# Side-chain swaps in a nanobody against a TFIIEalpha/SarR/Rpc3 HTH domain-containing protein

The target, a TFIIEalpha/SarR/Rpc3 HTH domain-containing protein or one domain of it: MKKLFVKALINVFGMDKEDAVAVARTVENVFDGKEEVEDMSIDKHVRSLFYELHRERLLKLRREEYKKKGKYIRKYYWSFNYEAIREEAYREHKEDEYRIYHRLPESAWLVHSYTT

The starting nanobody: QVQLQESGGGLVQPGGSLRLSCAASGFSIRLYVMSWVRQAPGEGREWVSYIIGIDGDKYYADSVKGRFTIARDNVKNTLYLLMDSLKSDDTAVYYCARRLIVFLDEINNLDGLVWGQGTQVTVSS

Predicted complex (target, then binder):
Amino acid sequence: MKKLFVKALINVFGMDKEDAVAVARTVENVFDGKEEVEDMSIDKHVRSLFYELHRERLLKLRREEYKKKGKYIRKYYWSFNYEAIREEAYREHKEDEYRIYHRLPESAWLVHSYTT
Amino acid sequence: QVQLQESGGGLVQPGGSLRLSCAASGFSIRLYVMSWVRQAPGEGREWVSYIIGIDGDKYYADSVKGRFTIARDNVKNTLYLLMDSLKSDDTAVYYCARRLIVFLDEINNLDGLVWGQGTQVTVSS
């Protein structure tokens, strides 16, 4: 999953691989193996990153409401959008198909995709 | 190709104003801390201002607070520095730079930044 998330970040944001790996590491460390993480537990600037990832559908945001001391409390929980991450990661599928067509030369070097 | 292209520098009198622009291409500025850094003749590079591309929070060196305004346009993928009340001490080459937001703890470390070519600002009486 981390490799697909890195590919999705490259394709969606045009960032180079080193930056995409750093972002992916940071996001995965926040989740720490959990399926969900509460929005208010995340540092402000990392939370801003989560909102941009949500804007691009790579993360999902779920709302919960409950009542405490006569007041409604609203909490938000983040999770990965695995379907969208897979979709965005496979957006370079034409390059993979091109490489499959030329599989005999296994030394095919990856050209950085500038998608455009 | 990640590129940053500064423009808008020039010669101006003390008390004058300039607007610098930095057009970014090959990446979206949304996930980056975008910065202005300047270098006066014979001096090291000095951090001027940065904006966190996602939430728009703005930060300024004490030497420019109240006189400079950093801004961005995510649609045009462009960073701006609005400079008012210019002084001779502001004479420098101004560079646009980017840093990935997850490295914000390293904002004072100029290594690893991606830089533009710079634009000259000269404030002379």
């Amino acid at each position: 999953m981390k490799k697909l998330f890195v590919k999705a970040l490259i394709n969606v944001f045009g960032m180079d691989k080193e930056d995409a790996v750093a972002v992916a590491r940071t996001v995965e460390n926040v989740f720490d193996g959990k399926e969900e993480v509460e929005d208010m537990s995340i540092d402000k600037h990392v939370r801003s990153l989560f909102y941009e990832l949500h804007r691009e559908r790579l993360l999902k945001l779920r709302r919960e409401e409950y009542k405490k001391k006569g007041k409604y409390i609203r909490k938000y929980y983040w999770s990965f959008n695995y379907e969208a991450i897979r979709e965005e990661a496979y957006r370079e599928h034409k390059e993979d198909e091109y490489r499959i067509y030329h599989r005999l030369p296994e030394s095919a070097w990856l050209v950085h995709s500038y998608t455009t | 190709q990640v590129q940053l292209q500064e423009s808008g520098g020039g010669l101006v009198q003390p008390g004058g104003s300039l607007r610098l622009s930095c057009a970014a291409s090959g990446f979206s500025i949304r996930l980056y801390v975008m910065s202005w850094v300047r270098q006066a003749p014979g001096e090291g590079r000095e951090w001027v201002s940065y904006i966190i591309g996602i939430d728009g929070d703005k930060y300024y060196a004490d030497s420019v607070k109240g006189r400079f305004t950093i801004a961005r346009d995510n649609v045009k993928n462009t960073l701006y520095l609005l400079m008012d009340s210019l002084k001779s001490d502001d004479t420098a080459v101004y560079y646009c730079a980017r840093r990935l937001i997850v490295f914000l703890d390293e904002i004072n470390n100029l290594d690893g930044l991606v830089w533009g070519q710079g634009t000259q600002v000269t404030v002379s009486s």

Residues are numbered sequentially along each chain, not by an antibody scheme. All structures and binding outcomes here are computed, and none has been measured.

The site is mostly helical. In the binder's CDR1 loop, Ser28 forms a backbone hydrogen bond with target Phe13, Arg30 pairs with target Glu52 and Glu56, Leu31 rests on a largely hydrophobic patch, and Tyr32 hydrogen-bonds to target Asp19. CDR2 follows the target from Lys44 to Glu52, while CDR3 covers the stretch from Asp16 to Thr26 and also reaches His45.

Each variant is built on and compared with the template, the best design so far.

## Tyr32 to Val, Leu104 to Gln

Swapping Tyr32 to Val and Leu104 to Gln is predicted to be harmful. In the template, Tyr32 hydrogen-bonds to target Asp19 and Leu104 lies against target His45. Valine cannot make that bond, and glutamine is more polar than leucine. Either could matter, but the variant has no reliable pose to inspect.

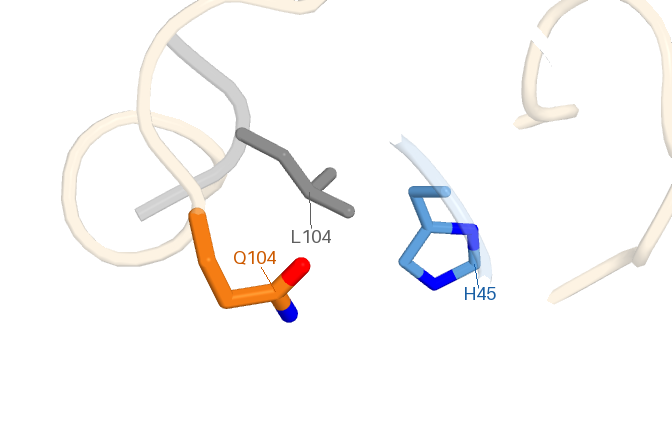
Leu104 to Gln near target His45, overlaid on the template's pose, with the old side chain gray, the new one orange and target residues blue. Throughout, dashed lines are the polar contacts of just the one model drawn; the text follows the consensus of the predictions, so the two can differ.

## Leu31 to Ile, Tyr32 to Leu

With Leu31 to Ile and Tyr32 to Leu, the variant comes out behind in the prediction. Leu31 normally nestles among target Phe13, Met15, Leu49 and Glu52. Isoleucine branches closer to the backbone and may fit less well, while Leu32 lacks a hydroxyl for target Asp19. The new contacts are uncertain.

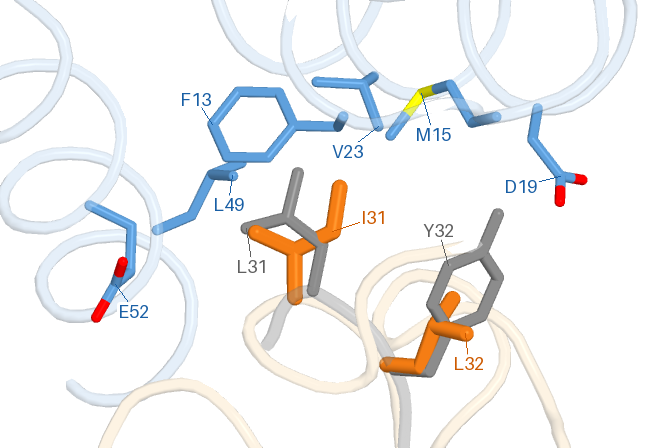
Leu31 to Ile and Tyr32 to Leu on the template's pose, near target Phe13, Met15, Asp19 and Leu49.

## Tyr32 to His, Ile54 to Val, Arg98 to Lys, Leu100 to Asp

Together, Tyr32 to His, Ile54 to Val, Arg98 to Lys and Leu100 to Asp are predicted to be harmful. Ile54 touches target Glu52, and the other three original residues all meet target Asp19. Asp100 would bring a negative charge beside that carboxylate. Repulsion is plausible, but four swaps and no dependable pose leave the cause open.

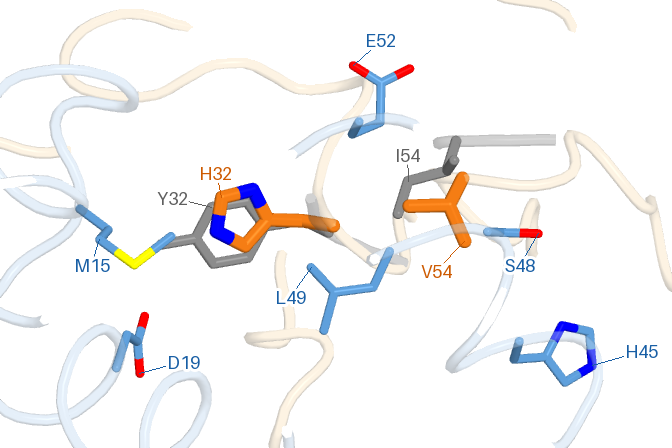
Ile54 to Val and Tyr32 to His on the template's pose, near target Asp19, Ser48 and Glu52.

## Asp55 to Asn, Leu100 to Pro

The prediction puts Asp55 to Asn with Leu100 to Pro behind the template. Asp55 has no stable target partner, whereas Leu100 sits against target Asp19 and Val23. Proline may remove that packing and constrain CDR3, though the variant cannot be placed with confidence.

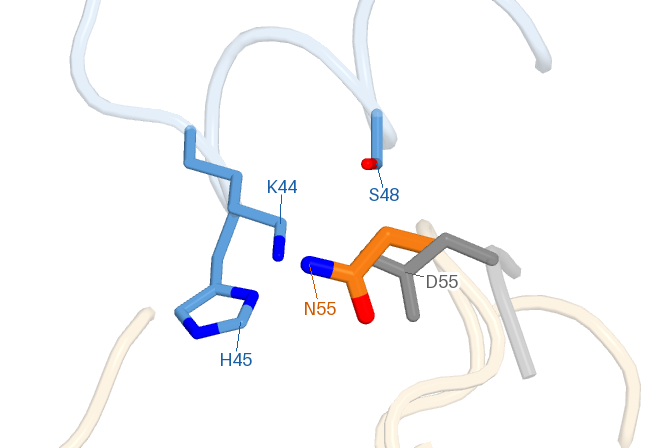
Asp55 to Asn on the template's pose, near target Lys44, His45 and Ser48.

## Asp55 to Asn, Arg99 to Leu

Pairing Asp55 to Asn with Arg99 to Leu is predicted to be harmless but brings no gain, so the template stays. Asn55 now grazes target Ser48, and neither residue at binder position 99 holds a contact. This tolerance suggests that proline was the trouble in the previous variant.

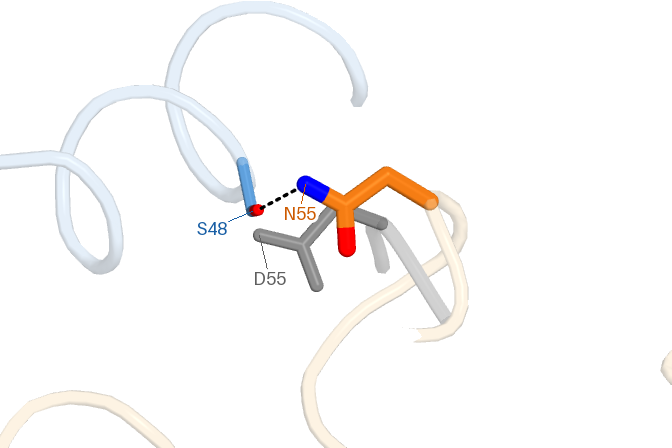
Asp55 to Asn beside target Ser48, with the template overlaid on the new pose.

## Gly26 to Ser, Ile54 to Val

The variant with Gly26 to Ser and Ile54 to Val comes out far ahead in the prediction and becomes the template. Ser26, like the glycine, only brushes target Gly14. The smaller Val54 keeps the contact with target Glu52 and adds Ser48. The binder shifts, and its Tyr32 now also presses against target Asp19. Better seating may explain the gain, but neither swap can be credited alone.

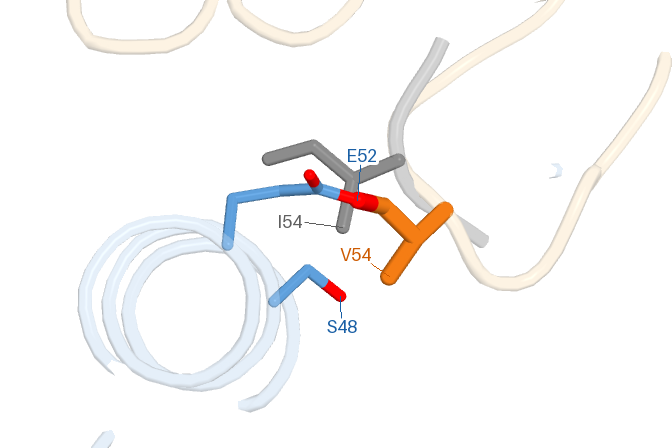
Ile54 to Val beside target Ser48 and Glu52, with the previous template overlaid on the new pose.

## Ser26 to Gln, Ser28 to Met

Changing Ser26 to Gln and Ser28 to Met is predicted to be very harmful. Position 26 still just skims target Gly14. Met28 stays against target Phe13 but loses the backbone hydrogen bond, and in the shifted pose binder Leu31 leaves target Met15. A larger side chain can plausibly break a backbone bond by displacing its loop.

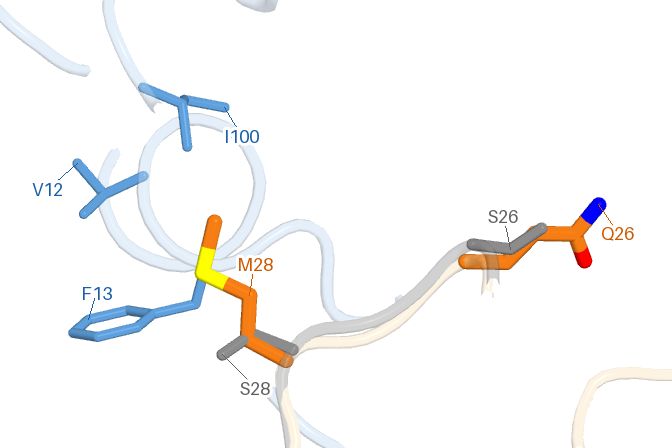
Ser28 to Met and Ser26 to Gln, with target Val12, Phe13 and Ile100.

## Arg98 to Leu, Leu100 to Val

Arg98 to Leu with Leu100 to Val comes out about level in the prediction, and neither is kept. The salt bridges from Arg98 to target Asp16 and Asp19 vanish, and Val100 retains target Asp19 but not Val23. As the pose moves, binder Val54 leaves target Glu52 and binder Tyr32 gains target Met15. That new packing may compensate, or the salt bridges may contribute little once the cost of shedding water is paid.

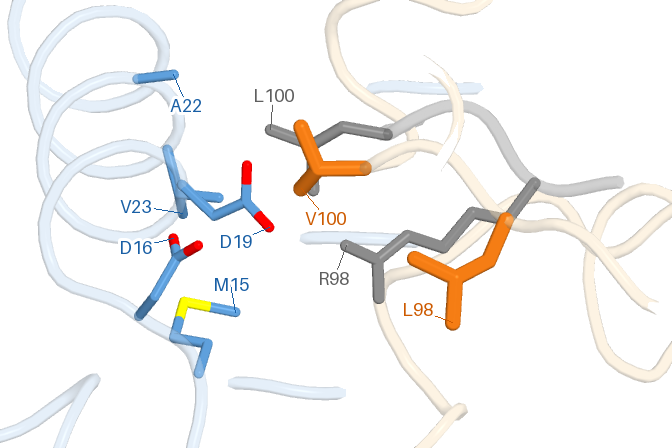
Leu100 to Val and Arg98 to Leu, with target Asp16, Asp19 and Val23.

## Phe27 to Val, Arg30 to Trp

Swapping Phe27 to Val and Arg30 to Trp leaves the variant far behind in the prediction, without a trustworthy pose. Arg30 lies on target Phe13 and forms salt bridges with target Glu52 and Glu56, which neutral tryptophan cannot replace. Phe27 only skims target residues 13 to 15, but its ring may support the shape of CDR1.

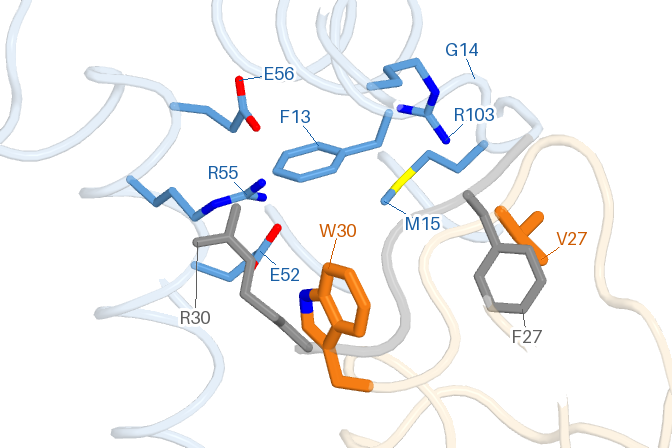
Arg30 to Trp and Phe27 to Val, with target Phe13, Glu52, Arg55 and Glu56.

## Ser26 to Thr, Tyr32 to Ile

Ser26 to Thr together with Tyr32 to Ile is predicted to be strongly harmful. Ser26 hardly meets the target, while Tyr32 both leans on and hydrogen-bonds to target Asp19. No convincing pose emerges. Losing the ring and hydroxyl is a reasonable explanation, although Thr26 may contribute.

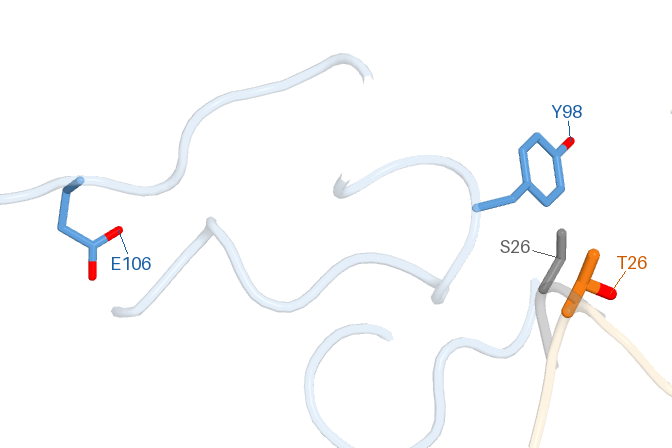
Ser26 to Thr, with target Tyr98 and Glu106.

## Ser28 to Met, Asp57 to Tyr

With Ser28 to Met and Asp57 to Tyr, the design falls far behind in the prediction. The pose shifts, and Met28 again lacks the backbone bond to target Phe13. Tyr57 rests against target Lys44 but cannot form aspartate's salt bridge. Either polar loss could be costly, and the repeat casts suspicion on methionine.

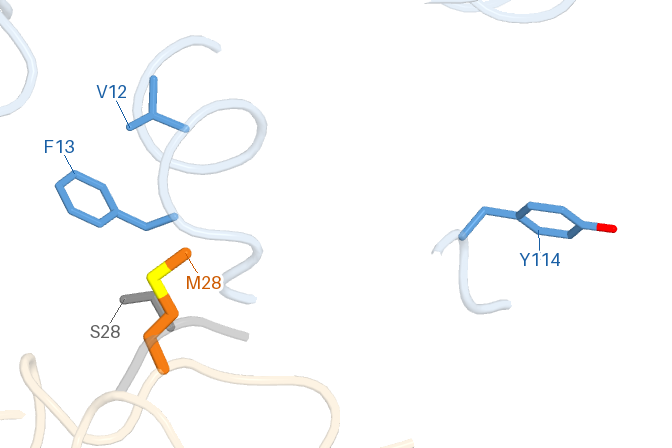
Ser28 to Met, with target Val12, Phe13 and Tyr114.

## Phe27 to Trp, Tyr32 to Arg

The swaps Phe27 to Trp and Tyr32 to Arg are predicted to be very harmful. Arginine could in principle pair with target Asp19, tyrosine's partner, yet no reliable arrangement results. A complementary charge may be a poor substitute for the ring's fit, or the larger Trp27 may distort CDR1.

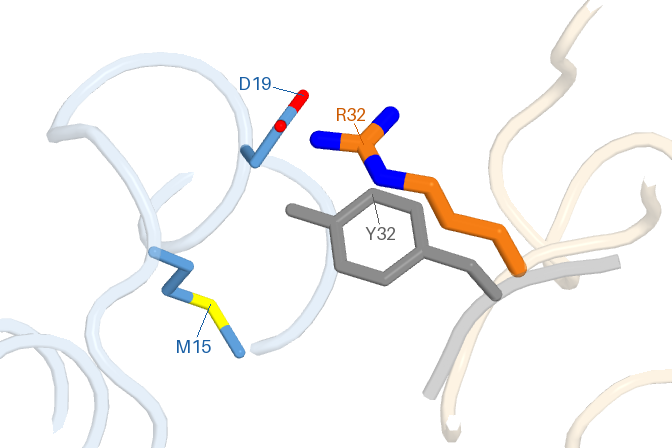
Tyr32 to Arg, with target Met15 and Asp19.

## Asp55 to Asn, Arg99 to Leu, Phe103 to His, Leu113 to Met

Combining Asp55 to Asn, Arg99 to Leu, Phe103 to His and Leu113 to Met is predicted to be helpful, and all four enter the template. The pose shifts, position 55 loses its light touch on target Lys44 and Ser48, and His103 only grazes target Ala22, where phenylalanine packed. Positions 99 and 113 still have no lasting contact. The first two swaps were neutral on an earlier template, which hints at the other two or the combination, but the contacts do not explain the gain.

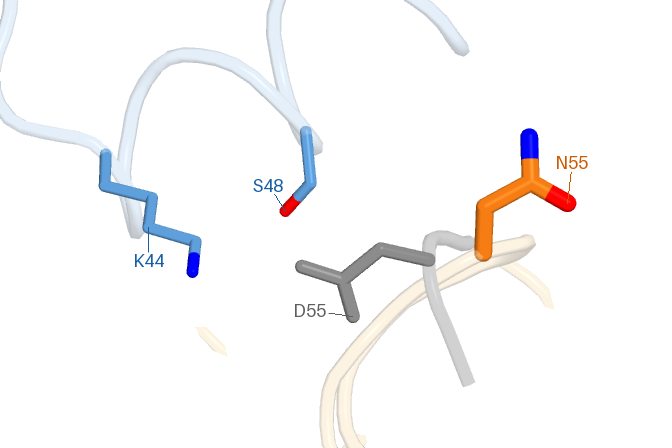
Asp55 to Asn, with target Lys44 and Ser48.

## Gly53 to Ser, Leu100 to Arg

Gly53 to Ser plus Leu100 to Arg comes out far behind in the prediction. Position 53 loses its faint contact with target Ser48, and Arg100 gives up leucine's packing on target Asp19 and Val23. The binder moves, separating its Val102 from target Ala22 and Val23 and its Asp57 from target Lys44. New contacts by binder Tyr32 and Ile101 apparently cannot compensate. Arginine may be too long and polar for this spot.

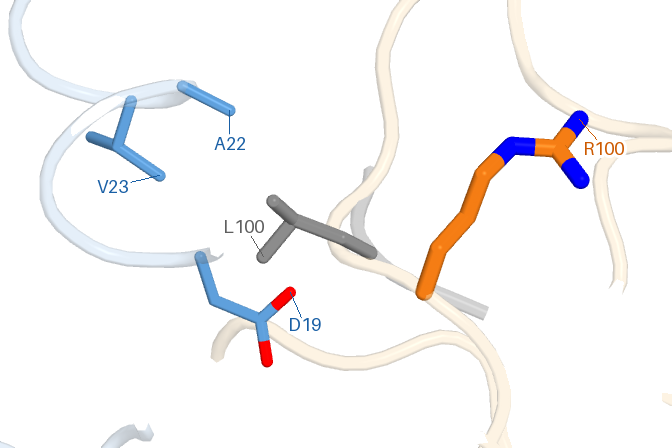
Leu100 to Arg, with target Asp19, Ala22 and Val23.

## Leu31 to Ala, Val102 to Tyr

Changing Leu31 to Ala and Val102 to Tyr is predicted to be highly harmful, and the pose becomes uncertain. Alanine probably leaves a gap at target Phe13, Met15 and Leu49. Tyrosine may do the opposite, crowding the surface of target Ala22, Val23 and Thr26 where valine fits.

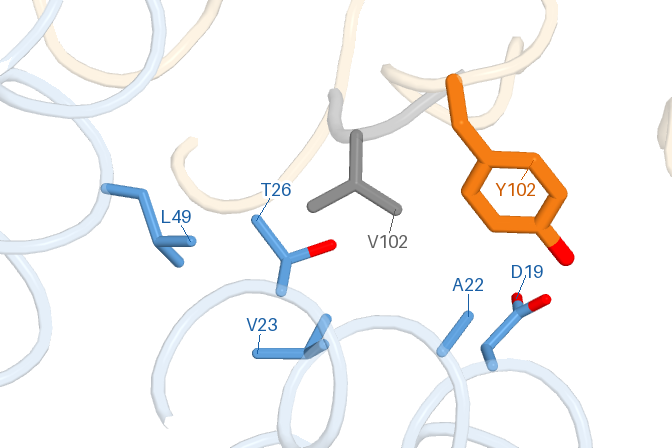
Val102 to Tyr on the template's pose, near target Ala22, Val23 and Thr26.

## Ser26 to Gly, Val54 to Ile

Returning Ser26 to Gly and Val54 to Ile puts the variant far behind in the prediction. Position 26 brushes target Gly14 either way. Ile54 touches target Ser48, Leu49 and Glu52, whereas Val54 in this template meets only Glu52, so broader contact need not mean a better design. The reversal supports the value of the Ser26 and Val54 pair without revealing why.

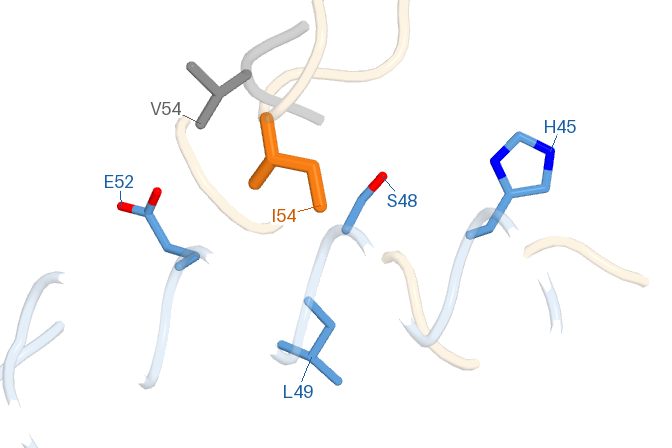
Val54 to Ile, with target His45, Ser48, Leu49 and Glu52.

## Gly53 to Val, Gly112 to Ala

The variant carrying Gly53 to Val and Gly112 to Ala comes out ahead in the prediction and becomes the template. Neither new side chain holds a target contact. Position 53 stops brushing target Ser48, and binder Arg30 loses its packing on target Glu56 while keeping that salt bridge. The contacts offer no explanation, though replacing flexible glycines may steady the loops.

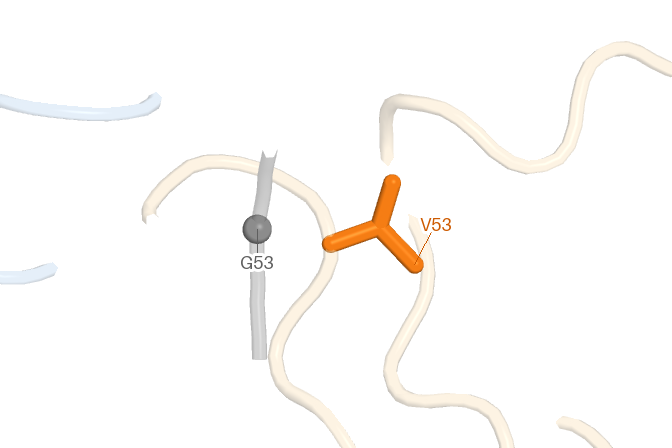
Gly53 to Val, with the previous template overlaid on the new pose and no target residue near enough to draw.

## The resulting design

The best design overall is this last template: QVQLQESGGGLVQPGGSLRLSCAASSFSIRLYVMSWVRQAPGEGREWVSYIIVVNGDKYYADSVKGRFTIARDNVKNTLYLLMDSLKSDDTAVYYCARLLIVHLDEINNLDAMVWGQGTQVTVSS

It comes out far ahead of the start in the prediction, with a confidently modelled interface. It carries Gly26 to Ser, Gly53 to Val, Ile54 to Val, Asp55 to Asn, Arg99 to Leu, Phe103 to His, Gly112 to Ala and Leu113 to Met.

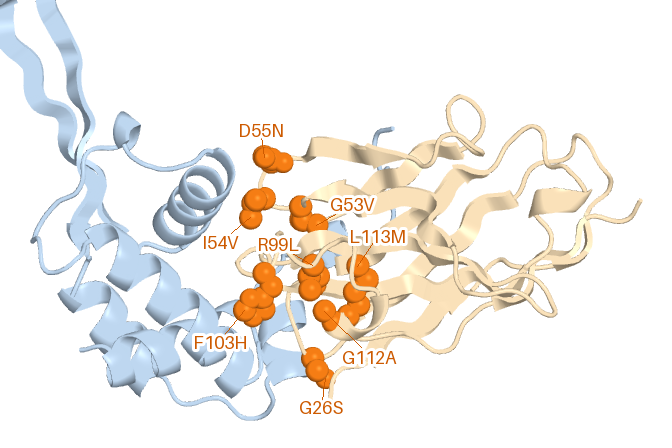
The final complex, with the target pale blue, the binder pale orange and side chains that differ from the start as orange spheres.

## What this target wants from a binder

Every variant combines swaps, so preferences at single positions are inferences. In CDR1, the predictions favor a small Ser28 that allows the backbone bond to target Phe13, a positive Arg30 near target Glu56, Leu31 on the hydrophobic patch, and the ring and hydroxyl of Tyr32 at target Asp19.

In CDR2 they favor a compact Val54 near target Ser48, accompanied by Ser26 in CDR1, and a negative Asp57 opposite target Lys44. In CDR3, modest aliphatic side chains at 100 and 102 suit the target helix from Asp19 to Thr26. Binder Ile52 and Leu104 cover target His45, while the salt bridges of binder Arg98 appear replaceable.

The predictions argue against replacing Tyr32, adding bulk at 28 or 102, shrinking Leu31, or placing a charge or proline at 100. They favor preserving these central contacts while exploring nearby loop positions that scarcely touch the target.